# Shaping a minibinder against a DUF2262 protein

The target was a DUF2262 domain-containing protein from Bacteroidota, and the sequence used may represent just one domain. The site combined a charged helical patch with a stretch of helices and loops offering acidic side chains, hydrophobic side chains and exposed backbone. A 78-residue minibinder met it with helices 1 and 3.

Target sequence: MKKELANPPSNERDRELWMQHGAGYIIFENIRKYAIDRLPAEIDENLREAHLKTIDNTIYGMMMQMDGIFDPLENENYHLALQTTIVLYEDGEVIEELNTLDGDGMCMGFHGWMENDFGNDEIVNH

Starting binder: MTTKEKRVAKYEYNTYDLLKRYSPKLTEADRKEILDLIESQVATLKKLAKTDITEAQLKQVMHAAKKELRILVIAALQ

In silico complex, binder last:
Amino acid sequence: MKKELANPPSNERDRELWMQHGAGYIIFENIRKYAIDRLPAEIDENLREAHLKTIDNTIYGMMMQMDGIFDPLENENYHLALQTTIVLYEDGEVIEELNTLDGDGMCMGFHGWMENDFGNDEIVNH
Amino acid sequence: MTTKEKRVAKYEYNTYDLLKRYSPKLTEADRKEILDLIESQVATLKKLAKTDITEAQLKQVMHAAKKELRILVIAALQ
Repeated sequence: MKKELANPPSNERDRELWMQHGAGYIIFENIRKYAIDRLPAEIDENLREAHLKTIDNTIYGMMMQMDGIFDPLENENYHLALQTTIVLYEDGEVIEELNTLDGDGMCMGFHGWMENDFGNDEIVNH
Repeated sequence: MTTKEKRVAKYEYNTYDLLKRYSPKLTEADRKEILDLIESQVATLKKLAKTDITEAQLKQVMHAAKKELRILVIAALQ
């Protein structure tokens, strides 16, 4: 399904929030929606609820990873980091990047996204 | 201001704004606990920004501070 991105806010703080909500929107519209759409149409209500819980727990775990909450995978000399960066392009050029380690928190945004609240600034046009 | 000091100033502004935006969903006790943490973190970061630590070292400390704050806010929102 094709959606049209709304224009970014001009204020730097509002734009950072909008980028984080935009990341949440992308994850919910693609990953979460895909997982829910894979559930059988005619399953027991209790089983459906269990699957939804598992899907949402999995997505929340991804949010925790993006936020740097889990302990690093490391030894005395080395560590591996799985980092996520939200990138804003204007006419094919990068104009802003936000590492989710530096943001407000994907985990905090998750609660609003579950209620279809993607912040004060629209992510997509009507 | 130095680059390090600018980075801490942004952290301060953003974390206070975060608390303001989430305050309607928080109890007064939780809001105060989060505020106290932010004040402590910012004080420490401002001191560190005036030392000769590297940008990479400051970034690691700021990431650790942000993690601590997120854990507290997440707990308060549940």

All structures and effects on binding were computational judgments of a predicted interface, not measurements. Each design was compared with its parent sequence, the best one up to that point. Target residues are labelled as such, and all others belong to the binder.

## Helix 1 and the target backbone

The first design carried N14Y/Y22R. N14 had hydrogen-bonded to target R13 and E16, while Y22 had rested on target M108 and bonded to its backbone. Swapped into the parent sequence, the pair was predicted to impair binding severely. No reliable binding pose emerged, so neither mutation could be singled out.

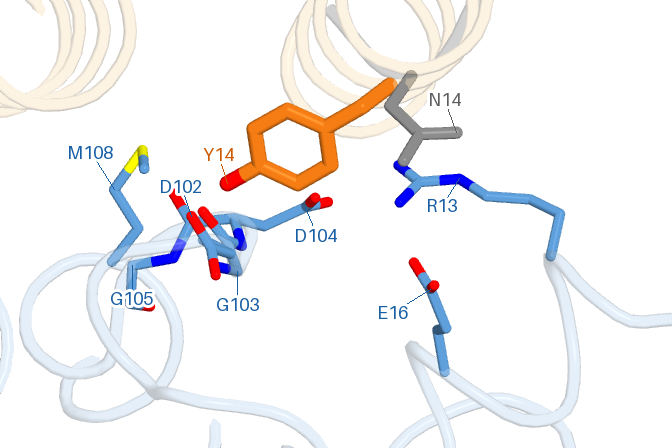
N14Y overlaid on the parent's pose near target R13, E16 and D104, with the old side chain gray, the new one orange and target residues blue. Here and below, any dashes link polar atoms that lie close in one sampled model; only those that persist from model to model count as bonds in the text.

Y22I/H63F/K66H replaced the same tyrosine and two helix 3 residues: H63, which touched target L101 and D102, and K66, which bonded to the backbone of target D102 and G103. Under this variant, interaction was computed to be strongly disfavoured. The binder could not be placed with confidence, perhaps because several hydrogen-bonding side chains changed at once.

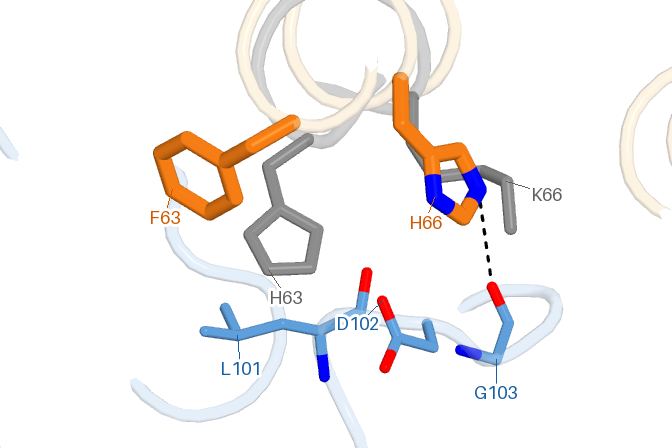
K66H and H63F beside target L101, D102 and G103.

K67T shortened a lysine that lay against target I69 and bonded to its backbone. With K67T, the binder's predicted hold loosened. Threonine only grazed target I69, and probably lacked the reach to replace either contact.

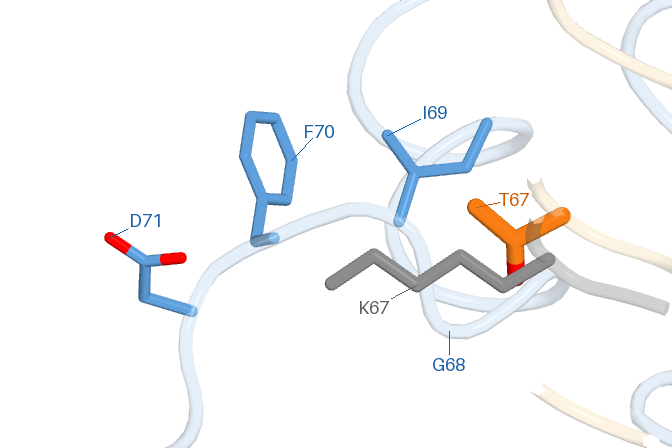
K67T beside target G68, I69, F70 and D71.

L18K put a charge where leucine had packed against target D104 and M108. With it, the modelled binder appeared to bind less tightly. Lysine kept both contacts and added a bond to the backbone of target D104, but K66 and R70 lost contacts with that loop. The local gain may have unsettled its neighbours.

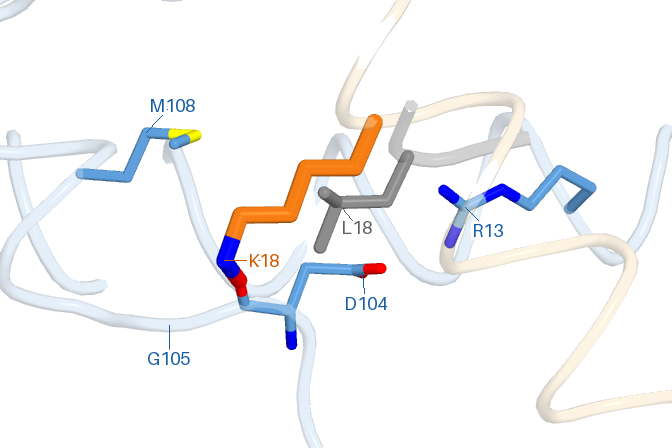
L18K among target R13, D104, G105 and M108.

## The charged patches at target R13 and D102

N14P/K59R changed the asparagine bonded to target R13 and E16, along with a lysine that scarcely reached target D102. Compared with the parent sequence, this design showed a loss of predicted affinity. R59 formed a salt bridge with target D102, but P14 kept only the packing against target R13. Proline cannot donate hydrogen bonds and strains helices, making it the likelier culprit, though it was not tested alone.

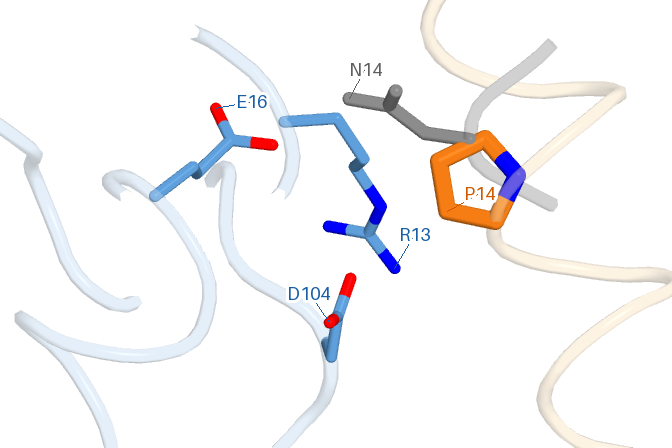
N14P near target R13, E16 and D104.

Next came H63R, at the histidine that leaned on target L101 and hydrogen-bonded to target D102. The result was predicted to be a tighter binder and became the parent sequence. Arginine preserved the packing and formed a salt bridge with target D102, while R70 gained one with target D67. A long, reliably positive side chain probably suited this pairing of a leucine and an acid.

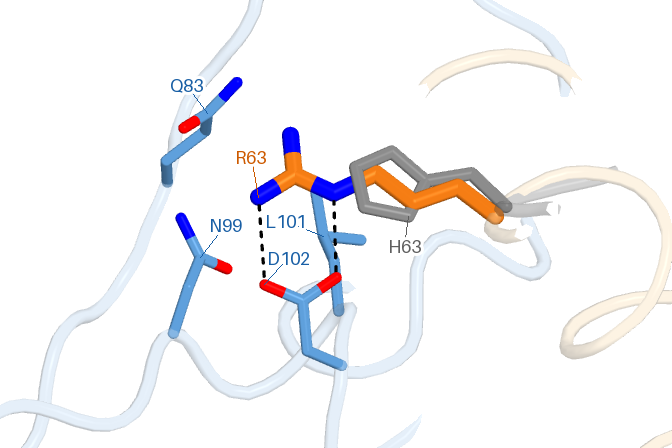
H63R with target Q83, N99, L101 and D102.

Y13F/V73Y/I74Y altered residues that touched target R13, M108 and C107, respectively. Introduced into the parent sequence, the mutations left computed binding about the same and were not kept. F13 and Y73 retained their partners, whereas Y74 moved to target Y60. The hydroxyl at position 13 seemed dispensable, although opposing effects could have cancelled.

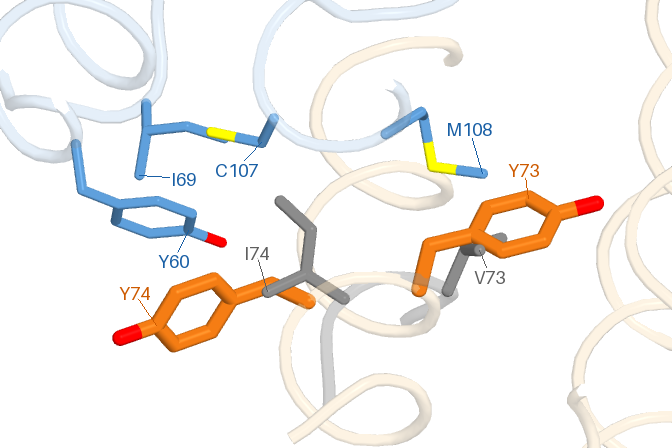
I74Y and V73Y near target Y60, I69, C107 and M108.

D17N neutralized an aspartate that packed against target R13 and formed a salt bridge with it. Under this variant, interaction was expected to be disfavoured. N17 made no lasting contact, and Y13 also slipped off target R13. Because the two side chains are similar in size, the lost charge was the likely cause.

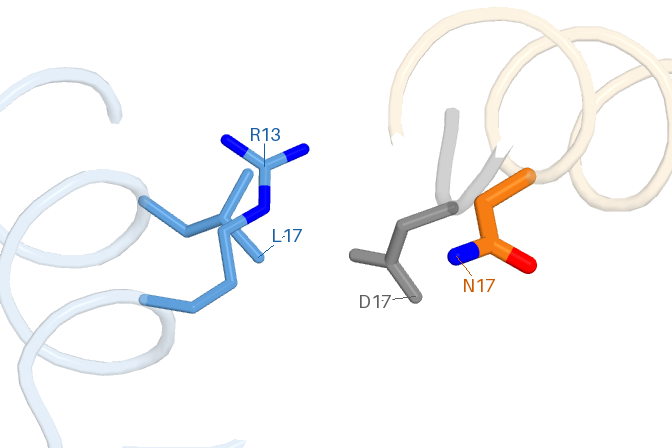
D17N beside target R13 and L17.

## The surface around target I69 and M108

K67F placed a ring where lysine had touched target G68 and I69 and bonded to the latter's backbone. With K67F, the modelled hold on the target loosened. Phenylalanine kept the packing but not the bond, and R70 lost its contacts with target D67. Hydrophobic bulk apparently could not stand in for a flexible, positive side chain here.

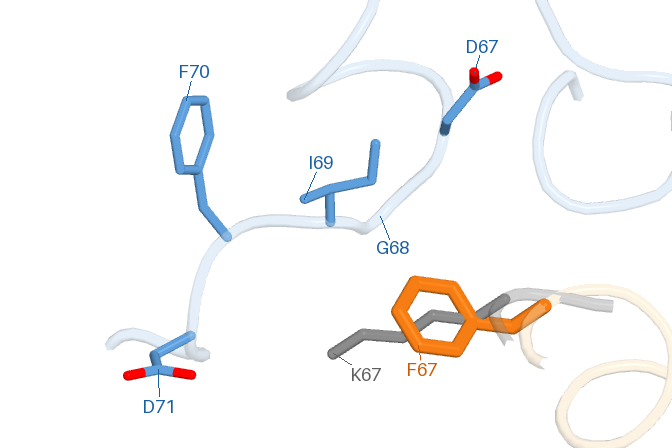
K67F along the target stretch from D67 to D71.

L18M/R63K made conservative changes to the leucine on target D104 and M108 and the arginine on target L101 and D102. In the prediction, this binder appeared to bind less tightly. Methionine kept the leucine's partners, but K63 found no stable contact. That pointed to position 63 and suggested that positive charge alone was insufficient there.

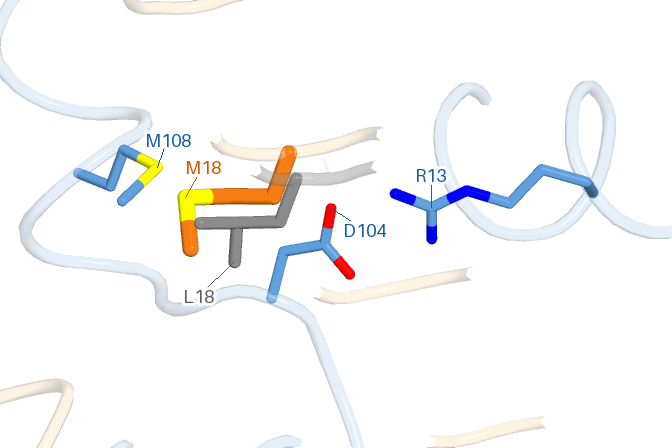
L18M with target R13, D104 and M108.

Y22K/I74Y replaced the tyrosine on target M108 and the isoleucine on target C107. Relative to the parent sequence, the design showed a gain in computed affinity, and both mutations were carried forward. K22 reproduced the old packing and backbone bond. Y74 hydrogen-bonded to target D67 and also lay against target I69, C107 and M108. This broader footprint plausibly drove the gain, but I74Y had sat differently in Y13F/V73Y/I74Y, so its value may have depended on context.

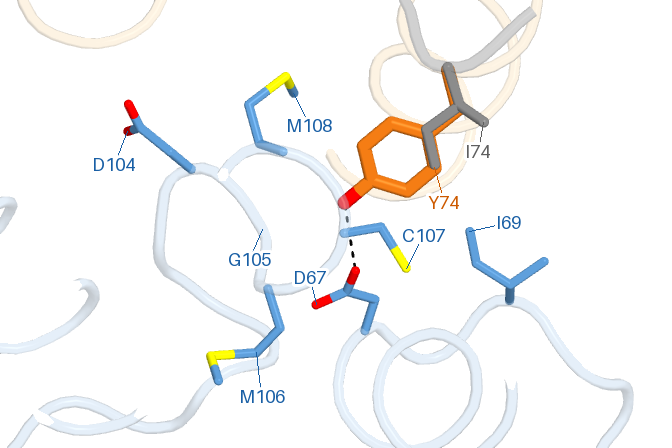
I74Y among target D67, I69, C107 and M108.

L18A/P24D/V73Y changed the leucine on target D104 and M108, a proline without a regular target partner, and the valine on target M108. The resulting design was predicted to bind more tightly and became the new parent sequence. A18 only brushed the target, D24 remained unengaged, and Y73 covered target C107 and M108. Y74 now reached target Y60 and the backbone of target M63 and M64. Less bulk at 18 and more at 73 may have let helix 3 settle better, though no mutation was isolated.

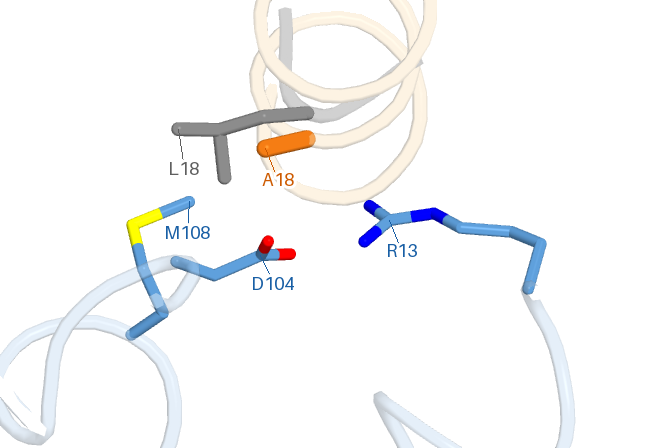
L18A near target R13, D104 and M108.

## Across the faces of helices 1 and 3

In R21W/Y74M, the old arginine had touched target L17, close to the like charge of target R13. The tyrosine had nestled among target Y60, M64, D67, I69 and C107. Placed in the parent sequence, the pair was predicted to impair binding. W21 made little contact, while M74 kept most of the packing but none of the hydrogen bonds, suggesting that the tyrosine hydroxyl mattered.

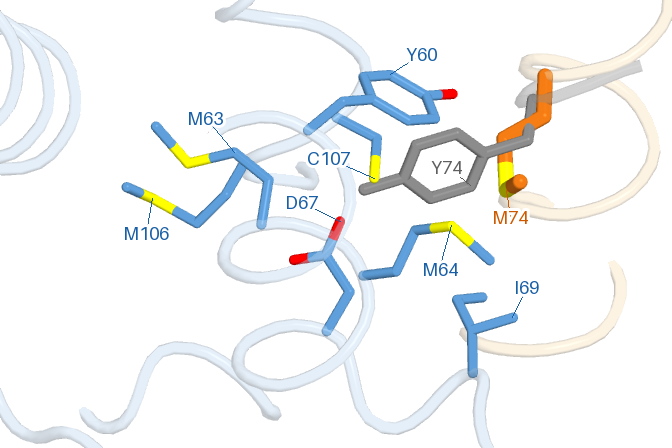
Y74M surrounded by target Y60, M63, M64, D67, I69 and C107.

R63N/Y73T shortened the arginine on target L101 and D102 and the tyrosine on target C107 and M108. Under this variant, the modelled interaction was heavily disfavoured. N63 hardly reached target D102, and T73 retained only target M108. K59 picked up a salt bridge with target D102, apparently too little to offset the lost reach at both positions.

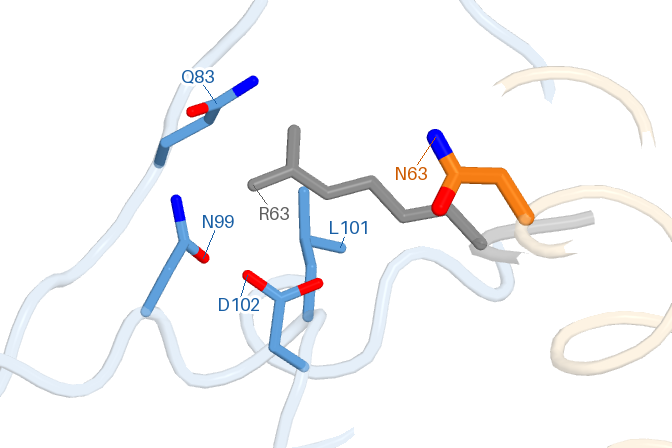
R63N with target Q83, N99, L101 and D102.

N14T/K66T/K67I changed the asparagine on target R13 and E16, the lysine on target D102 and G103, and the lysine on target I69. With these mutations, the predicted hold loosened sharply. There was no trustworthy pose from which to read contacts. All three replacements were beta-branched, so helix stability may have suffered along with polar bonding.

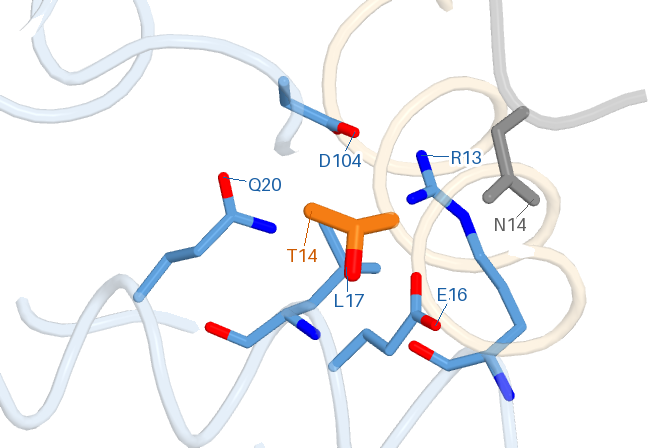
N14T overlaid on the parent's pose near target R13, E16 and L17.

R21Y/Y73L replaced the arginine on target L17 and the tyrosine on target C107 and M108. With this pair, the binder was computed to bind less tightly. Y21 left target L17 and only skimmed target N120, whereas L73 kept both partners. As with R21W, an aromatic residue seemed to fit position 21 poorly, but neither was tested alone.

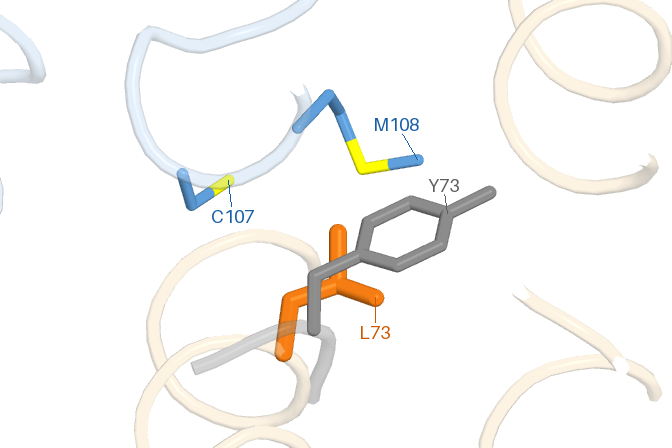
Y73L beside target C107 and M108.

## The interface as a whole

The best design carried L18A/Y22K/P24D/H63R/V73Y/I74Y. It had a confidently modelled interface and was predicted to bind far better than the starting binder.

Final binder: MTTKEKRVAKYEYNTYDALKRKSDKLTEADRKEILDLIESQVATLKKLAKTDITEAQLKQVMRAAKKELRILYYAALQ

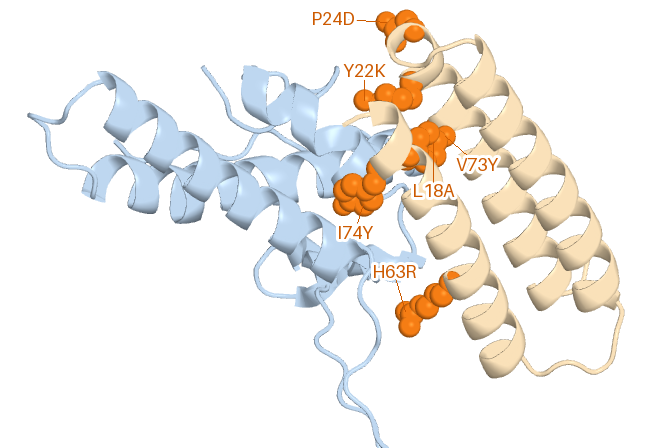
The final complex, with the target pale blue, the binder pale orange and side chains that differ from the start as orange spheres.

On helix 3, the predictions favoured long, positive side chains facing the target's acidic loops. Arginine at 63, against target L101 and D102, had the clearest support, and lysines remained at 66 and 67. R70, never mutated, paired with target D67 and bonded to the surrounding backbone. In combination with other mutations, tyrosine was favoured at 73, over target C107 and M108, and at 74, where it joined hydrophobic packing to hydrogen bonding.

On helix 1, the predictions favoured an acid at 17 for target R13 and asparagine at 14 for target R13 and E16, alongside the unchanged K10 at target E12 and E16. Alanine at 18 and lysine at 22 fitted the best combination. They argued against neutralizing D17, placing lysine at 18, or putting threonine or phenylalanine at 67. Less certainly, because these mutations came in groups, they also disfavoured replacing N14 or K66, shortening R63, removing either helix 3 tyrosine, and putting an aromatic residue at 21.